Client: The target is a YHS domain-containing protein from Alphaproteobacteria, possibly just one domain of it: MGELTRRSFVAAALAASCCGSAKAQNPPLAATRVALKGYDPVSYFTDGRPEKGSSEFTFAFDDTTYWFKSAEHRSLFAADPEHYAPQFDGYCAVQVSRGHKVEADPEAWTITNGKLYVFAGKPGVPIFQEQPVAIAEKAKENWSKLRATQ

The starting design is a 93-residue minibinder: NNLAAQQIAQIQSDNPEVQILVLLAIRIRAMIKKVEDMMSAIKKNQGKNKYGKKKGKGKQQSKMYRRLKAMLKQLKKLQKALKKLLRKILKSQ

Where do they meet?

Consultant: Mainly along a helical stretch of the target from Ala71 to Tyr84, and at a neighbouring strand bearing Phe59. The binder's first helix reaches Phe59 and Arg74, its second rests on Ser75, Ala79 and Pro81, and its third covers Glu72, Leu76 and Asp80. All structures and outcomes here are computed, and none is measured.

Client: The first round tries L86R, in the binder's third helix. What happens?

Consultant: It brings a large predicted loss. Binder Leu86 only grazes target Ala79, yet with arginine the complex cannot be modelled reliably. A long, charged side chain probably fits poorly beside this largely nonpolar surface. The starting design remains the incumbent, the best so far.

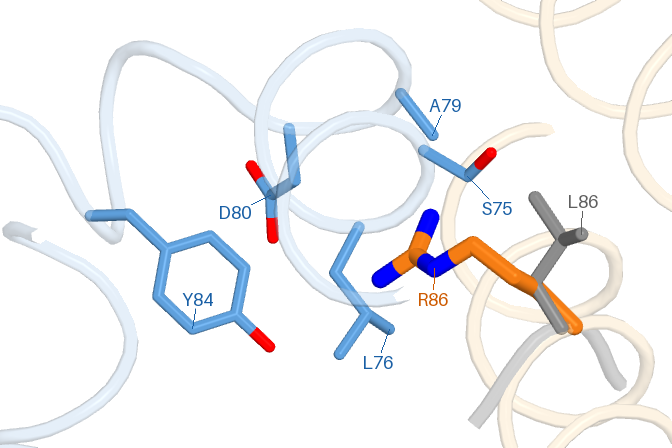
L86R laid onto the earlier pose near target Ser75, Leu76, Ala79 and Asp80, with the old side chain gray, the new one orange and target residues blue. In every panel, a dashed line is a polar contact in that particular model; the text follows the consensus of the predictions, so the two can differ.

Client: What about I11V, in the loop after the first helix?

Consultant: Computed binding goes up. Binder Ile11 has no stable contact with the target, whereas valine lies against target Phe59. Binder Ile26 also comes to rest on target Ala78, and binder Arg29 gains a hydrogen bond to that alanine's backbone. Being one carbon smaller may let the loop settle and the second helix follow. This becomes the incumbent.

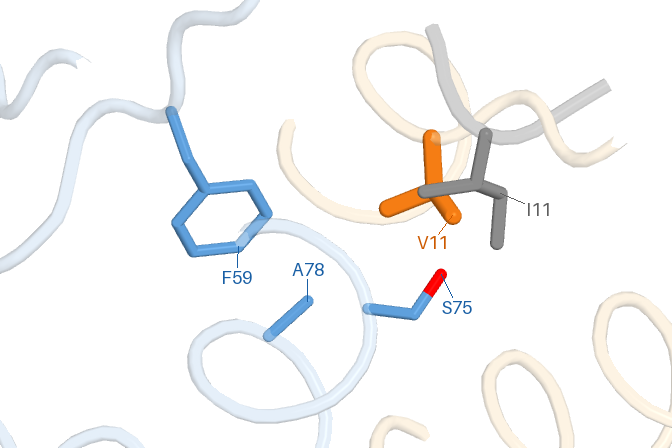
I11V, with the old binder laid onto the new pose, near target Phe59, Ser75 and Ala78.

Client: And S13I, in the same loop?

Consultant: That is a predicted loss. Serine and isoleucine both just brush target Ser75, but the binder shifts position. The bulkier, branched residue may disturb the loop while gaining no useful packing, though the contacts leave the cause open. Ser13 stays.

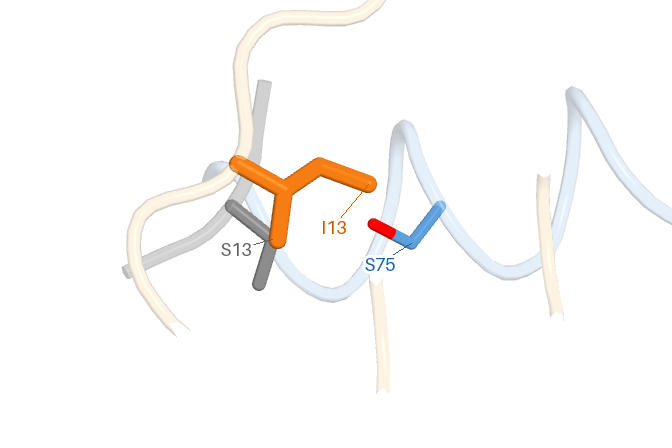
S13I beside target Ser75.

Client: How does K54E fare, in the loop between the second and third helices?

Consultant: Computed binding is essentially unchanged. Neither lysine nor glutamate holds a contact with the target, so the reversed charge presumably has nothing to act on. The substitution is not kept.

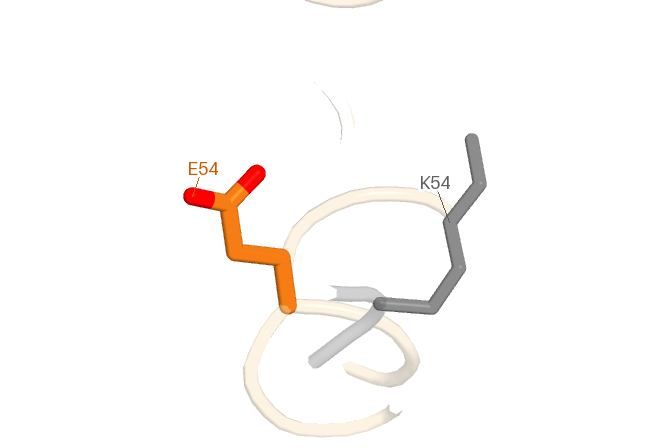
K54E, with no target residue close enough to draw.

Client: And K57E, further along that loop?

Consultant: The prediction holds level. This position also makes no lasting contact with either charge, and the incumbent keeps Lys57.

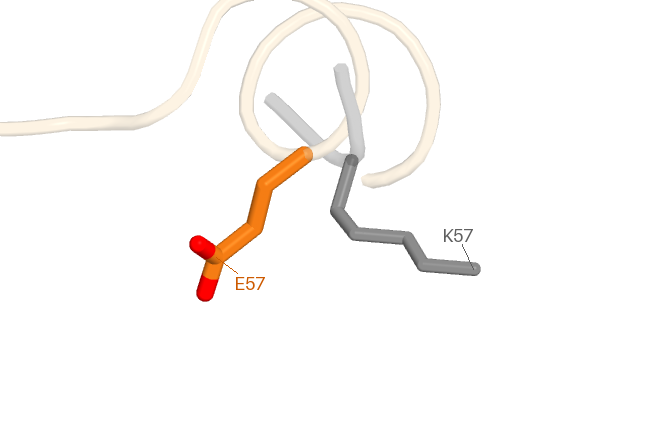
K57E, with no target residue near enough to show.

Client: The next round combines L21E in the second helix with R87L and L90F in the third.

Consultant: Computed binding goes down sharply. Binder Leu21 packs against target Phe9, a contact glutamate gives up. Leucine at 87 still touches target Leu76 but cannot form arginine's salt bridge to Asp80. Phenylalanine at 90 keeps target Glu72 and Leu76 and adds Ser75.

The binder also moves. Its Gln10 loses target Phe59 and Ala60, and its Gln12 loses the backbone hydrogen bond to target Arg74. New links form, from binder Gln7 to the Ala60 backbone and from binder Asp14 to Arg74, but apparently do not compensate. No single substitution can be blamed, and all are dropped.

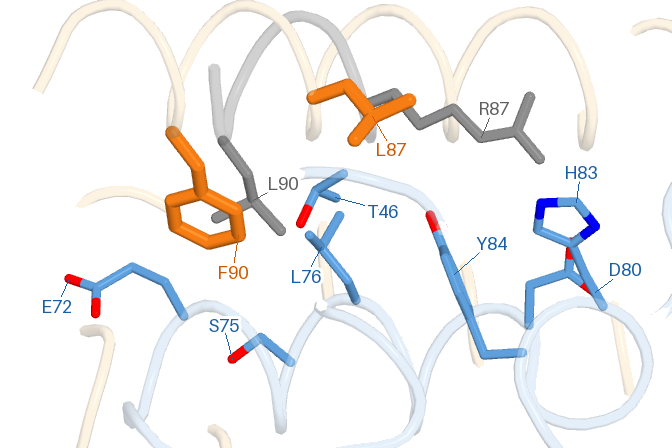
L90F and R87L near target Glu72, Ser75, Leu76 and Asp80.

Client: What of K34Q and A41L in the second helix, together with L90I?

Consultant: They give a predicted gain. Binder positions 34 and 41 have no steady hold on the target before or after, and isoleucine at 90 covers target Glu72 and Leu76 just as leucine does. Its shape might fit better, or the other two might stabilize the binder's fold, but the contacts cannot say which. All three join I11V in the new incumbent.

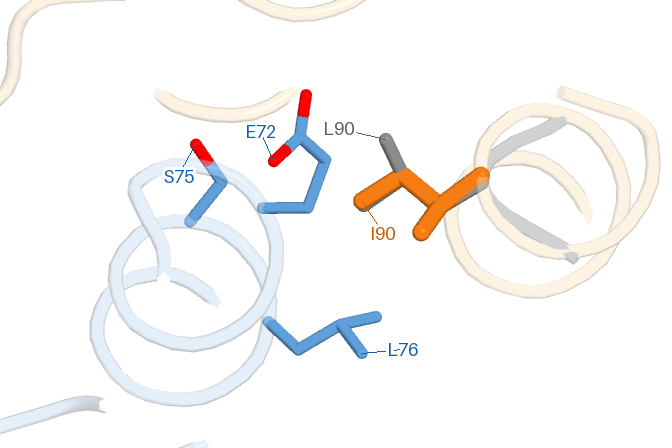
L90I, with the old binder laid onto the new pose, near target Glu72, Ser75 and Leu76.

Client: Next come L3Q in the first helix, S13I, and K83V in the third helix.

Consultant: The result is a predicted loss. Binder position 3 stays clear of the interface, and Ile13 only skims target Ser75. Valine at 83 still touches target Asp80 but lacks the charge for lysine's salt bridge, and the binder shifts. That bridge may matter, but S13I is unfavorable alone, so the cost of K83V is uncertain. The incumbent stands.

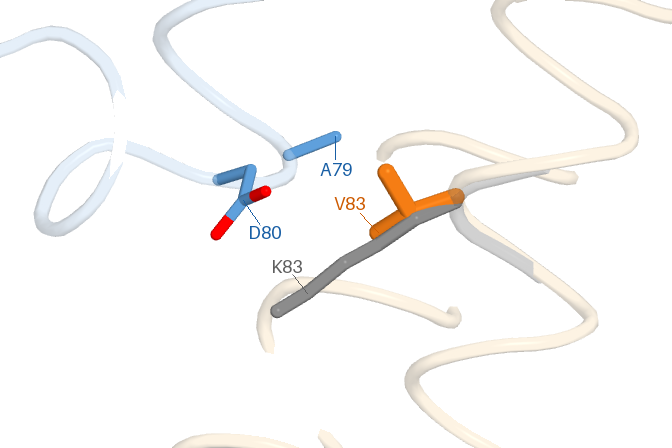
K83V, with the old binder laid onto the new pose, near target Ala79 and Asp80.

Client: What does Q60E do, early in the third helix?

Consultant: It makes no real difference to computed binding. Neither glutamine nor glutamate engages the target from there, and the substitution is left out.

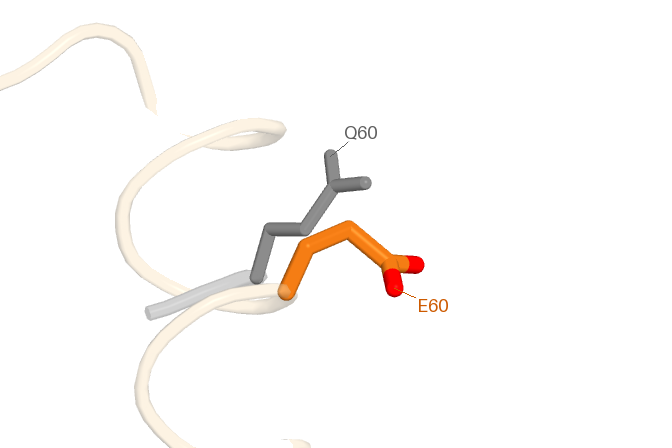
Q60E, with no target residue within drawing range.

Client: Suppose L3Q and K57E are combined with Q12K, in the first loop.

Consultant: Predicted binding stays about the same, although the pose moves. Binder positions 3 and 57 remain out of contact. Position 12 hydrogen-bonds to target Arg74 through its own backbone, which lysine supplies as well as glutamine, and that probably explains the tolerance. Nothing is carried forward.

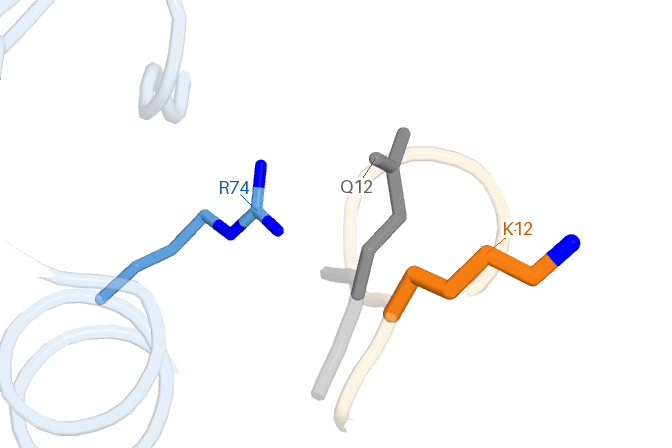
Q12K, with the old binder laid onto the new pose, beside target Arg74.

Client: And S13I by itself, on the present incumbent?

Consultant: Computed binding goes down again. Isoleucine, like serine, makes only glancing contact with target Ser75, and this time there is no notable change of pose. The contacts do not explain the penalty, but it now appears in two backgrounds, so serine is retained.

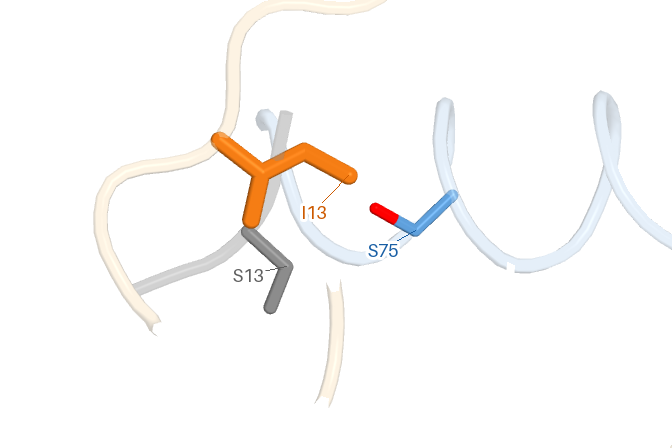
S13I in the incumbent, next to target Ser75.

Client: What if Q12K and S13I come with Q74A, in the binder's third helix?

Consultant: A predicted loss follows. Binder Lys12 preserves the backbone bond to target Arg74, Ile13 remains at the fringe of target Ser75, and binder position 74 has no stable contact either way. The pose shifts. S13I is the likeliest cause, given its showing alone, and the set is discarded.

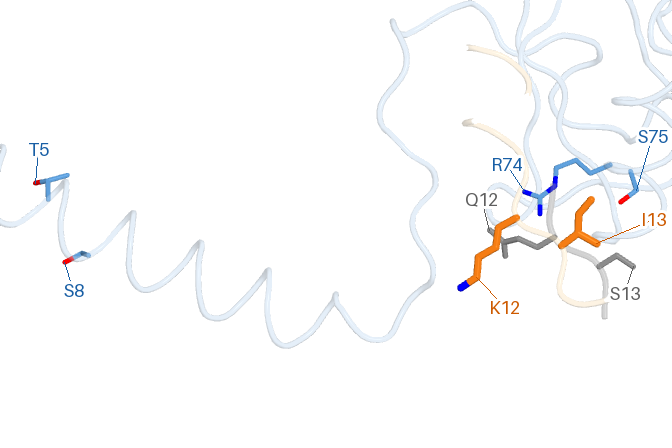
Q12K and S13I near target Thr5, Ser8, Arg74 and Ser75.

Client: How about Q7W, I26V and L86W, one in each helix?

Consultant: The predicted loss is large. In the incumbent, binder Gln7 rests on target Phe59, Ile26 on Ala78 and Leu86 on Leu76. The variant has no trustworthy docked arrangement, so its contacts are unknown. Two tryptophans may crowd the interface while valine shortens the reach to Ala78. Trouble at 86 would agree with L86R, but this round does not isolate it. None is kept.

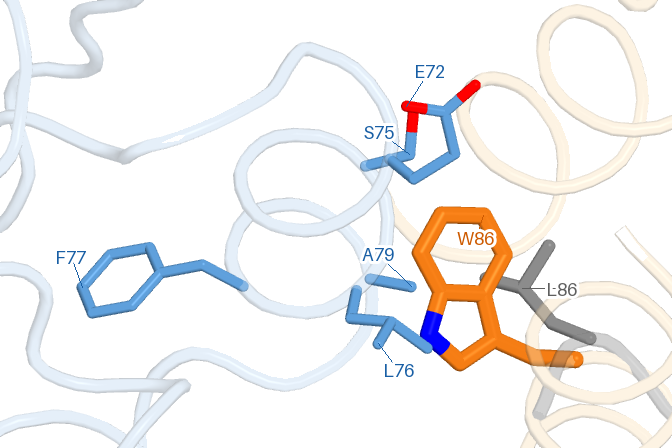
L86W laid onto the earlier pose near target Ser75, Leu76, Phe77 and Ala79.

Client: And Q7I with R29Y, in the second helix, and R87S?

Consultant: Computed binding goes down steeply, and no dependable pose emerges. Besides replacing binder Gln7 at target Phe59, this removes two well-connected arginines. Binder Arg29 hydrogen-bonds to the backbone of target Ala78 and Ala79 and lies on Pro81, while binder Arg87 packs against Leu76 and pairs with Asp80. Tyrosine lacks arginine's several hydrogen-bond donors, and serine lacks its reach and charge. Those are plausible causes, though inseparable here. The incumbent holds.

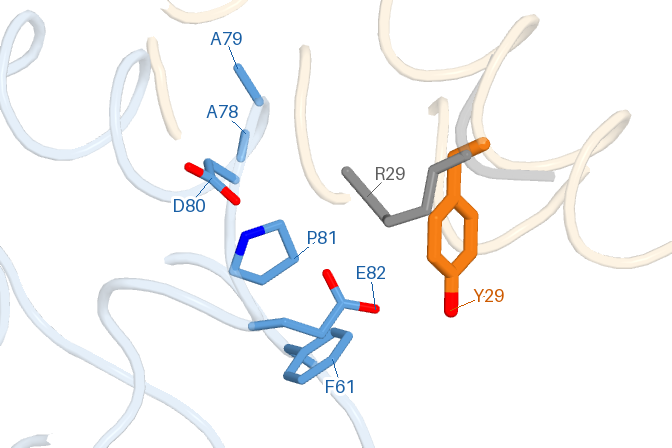
R29Y laid onto the earlier pose near target Ala78, Ala79, Asp80 and Pro81.

Client: What comes of V11L, I26L and I90M?

Consultant: A large predicted loss, although all three remain hydrophobic. Leucine at 11 leaves target Phe59 for Ser75 and Ala78. Leucine at 26 keeps Ala78, and methionine at 90 keeps Leu76 but loses Glu72. As the binder shifts, its Gln10 comes off Phe59, and its Arg29 trades the backbone bonds to Ala78 and Ala79 for a salt bridge with target Glu82. Side-chain shape seems to matter here, though the blame cannot be divided. These substitutions are dropped.

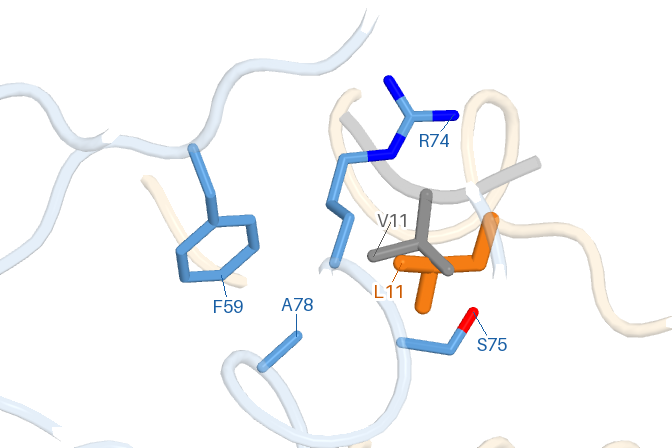
V11L near target Phe59, Arg74, Ser75 and Ala78.

Client: Which design is best overall?

Consultant: The one carrying I11V, K34Q, A41L and L90I. It shows a large predicted gain over the start, with a confidently modelled interface: NNLAAQQIAQVQSDNPEVQILVLLAIRIRAMIKQVEDMMSLIKKNQGKNKYGKKKGKGKQQSKMYRRLKAMLKQLKKLQKALKKLLRKIIKSQ

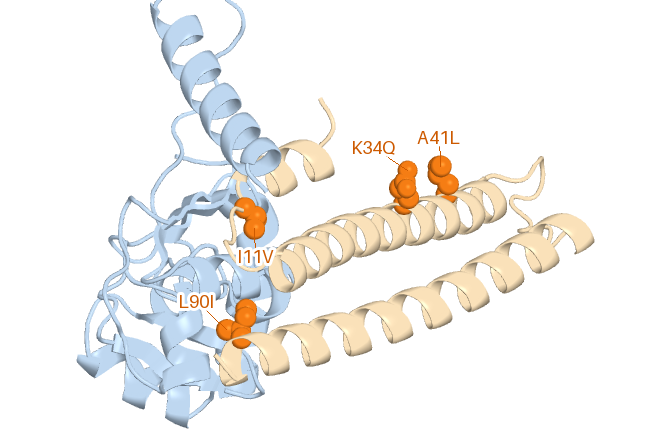
The final complex, with the target pale blue, the binder pale orange and side chains that differ from the start as orange spheres.

Client: So what does this target want from a binder?

Consultant: The predictions favor compact packing held in place by polar contacts. Around target Phe59 they favor a small branched valine at binder position 11, the only substitution to give a gain alone, alongside Gln7 and Gln10, which also bonds to the Ala60 backbone. Position 12 offers its backbone to target Arg74 and tolerates glutamine or lysine.

Along the target's helix, the favored side chains are small to medium and aliphatic: binder Val22 on Ser75, Ala25 on Ala79, Ile26 on Ala78, Leu86 on Leu76, and Ile90 on Glu72 and Leu76. The best model also has binder Arg29 bonding to the backbone of Ala78 and Ala79, and positively charged Lys83 and Arg87 pairing with Asp80. The case for these three is less direct, since each is only ever replaced in combination.

The predictions argue against arginine at 86 and isoleucine at 13 and, more tentatively, against extra bulk at 7, 11, 86 or 90 or removing those basic residues. Adding negative charge at 54, 57 or 60, away from the interface, leaves computed binding about where it is.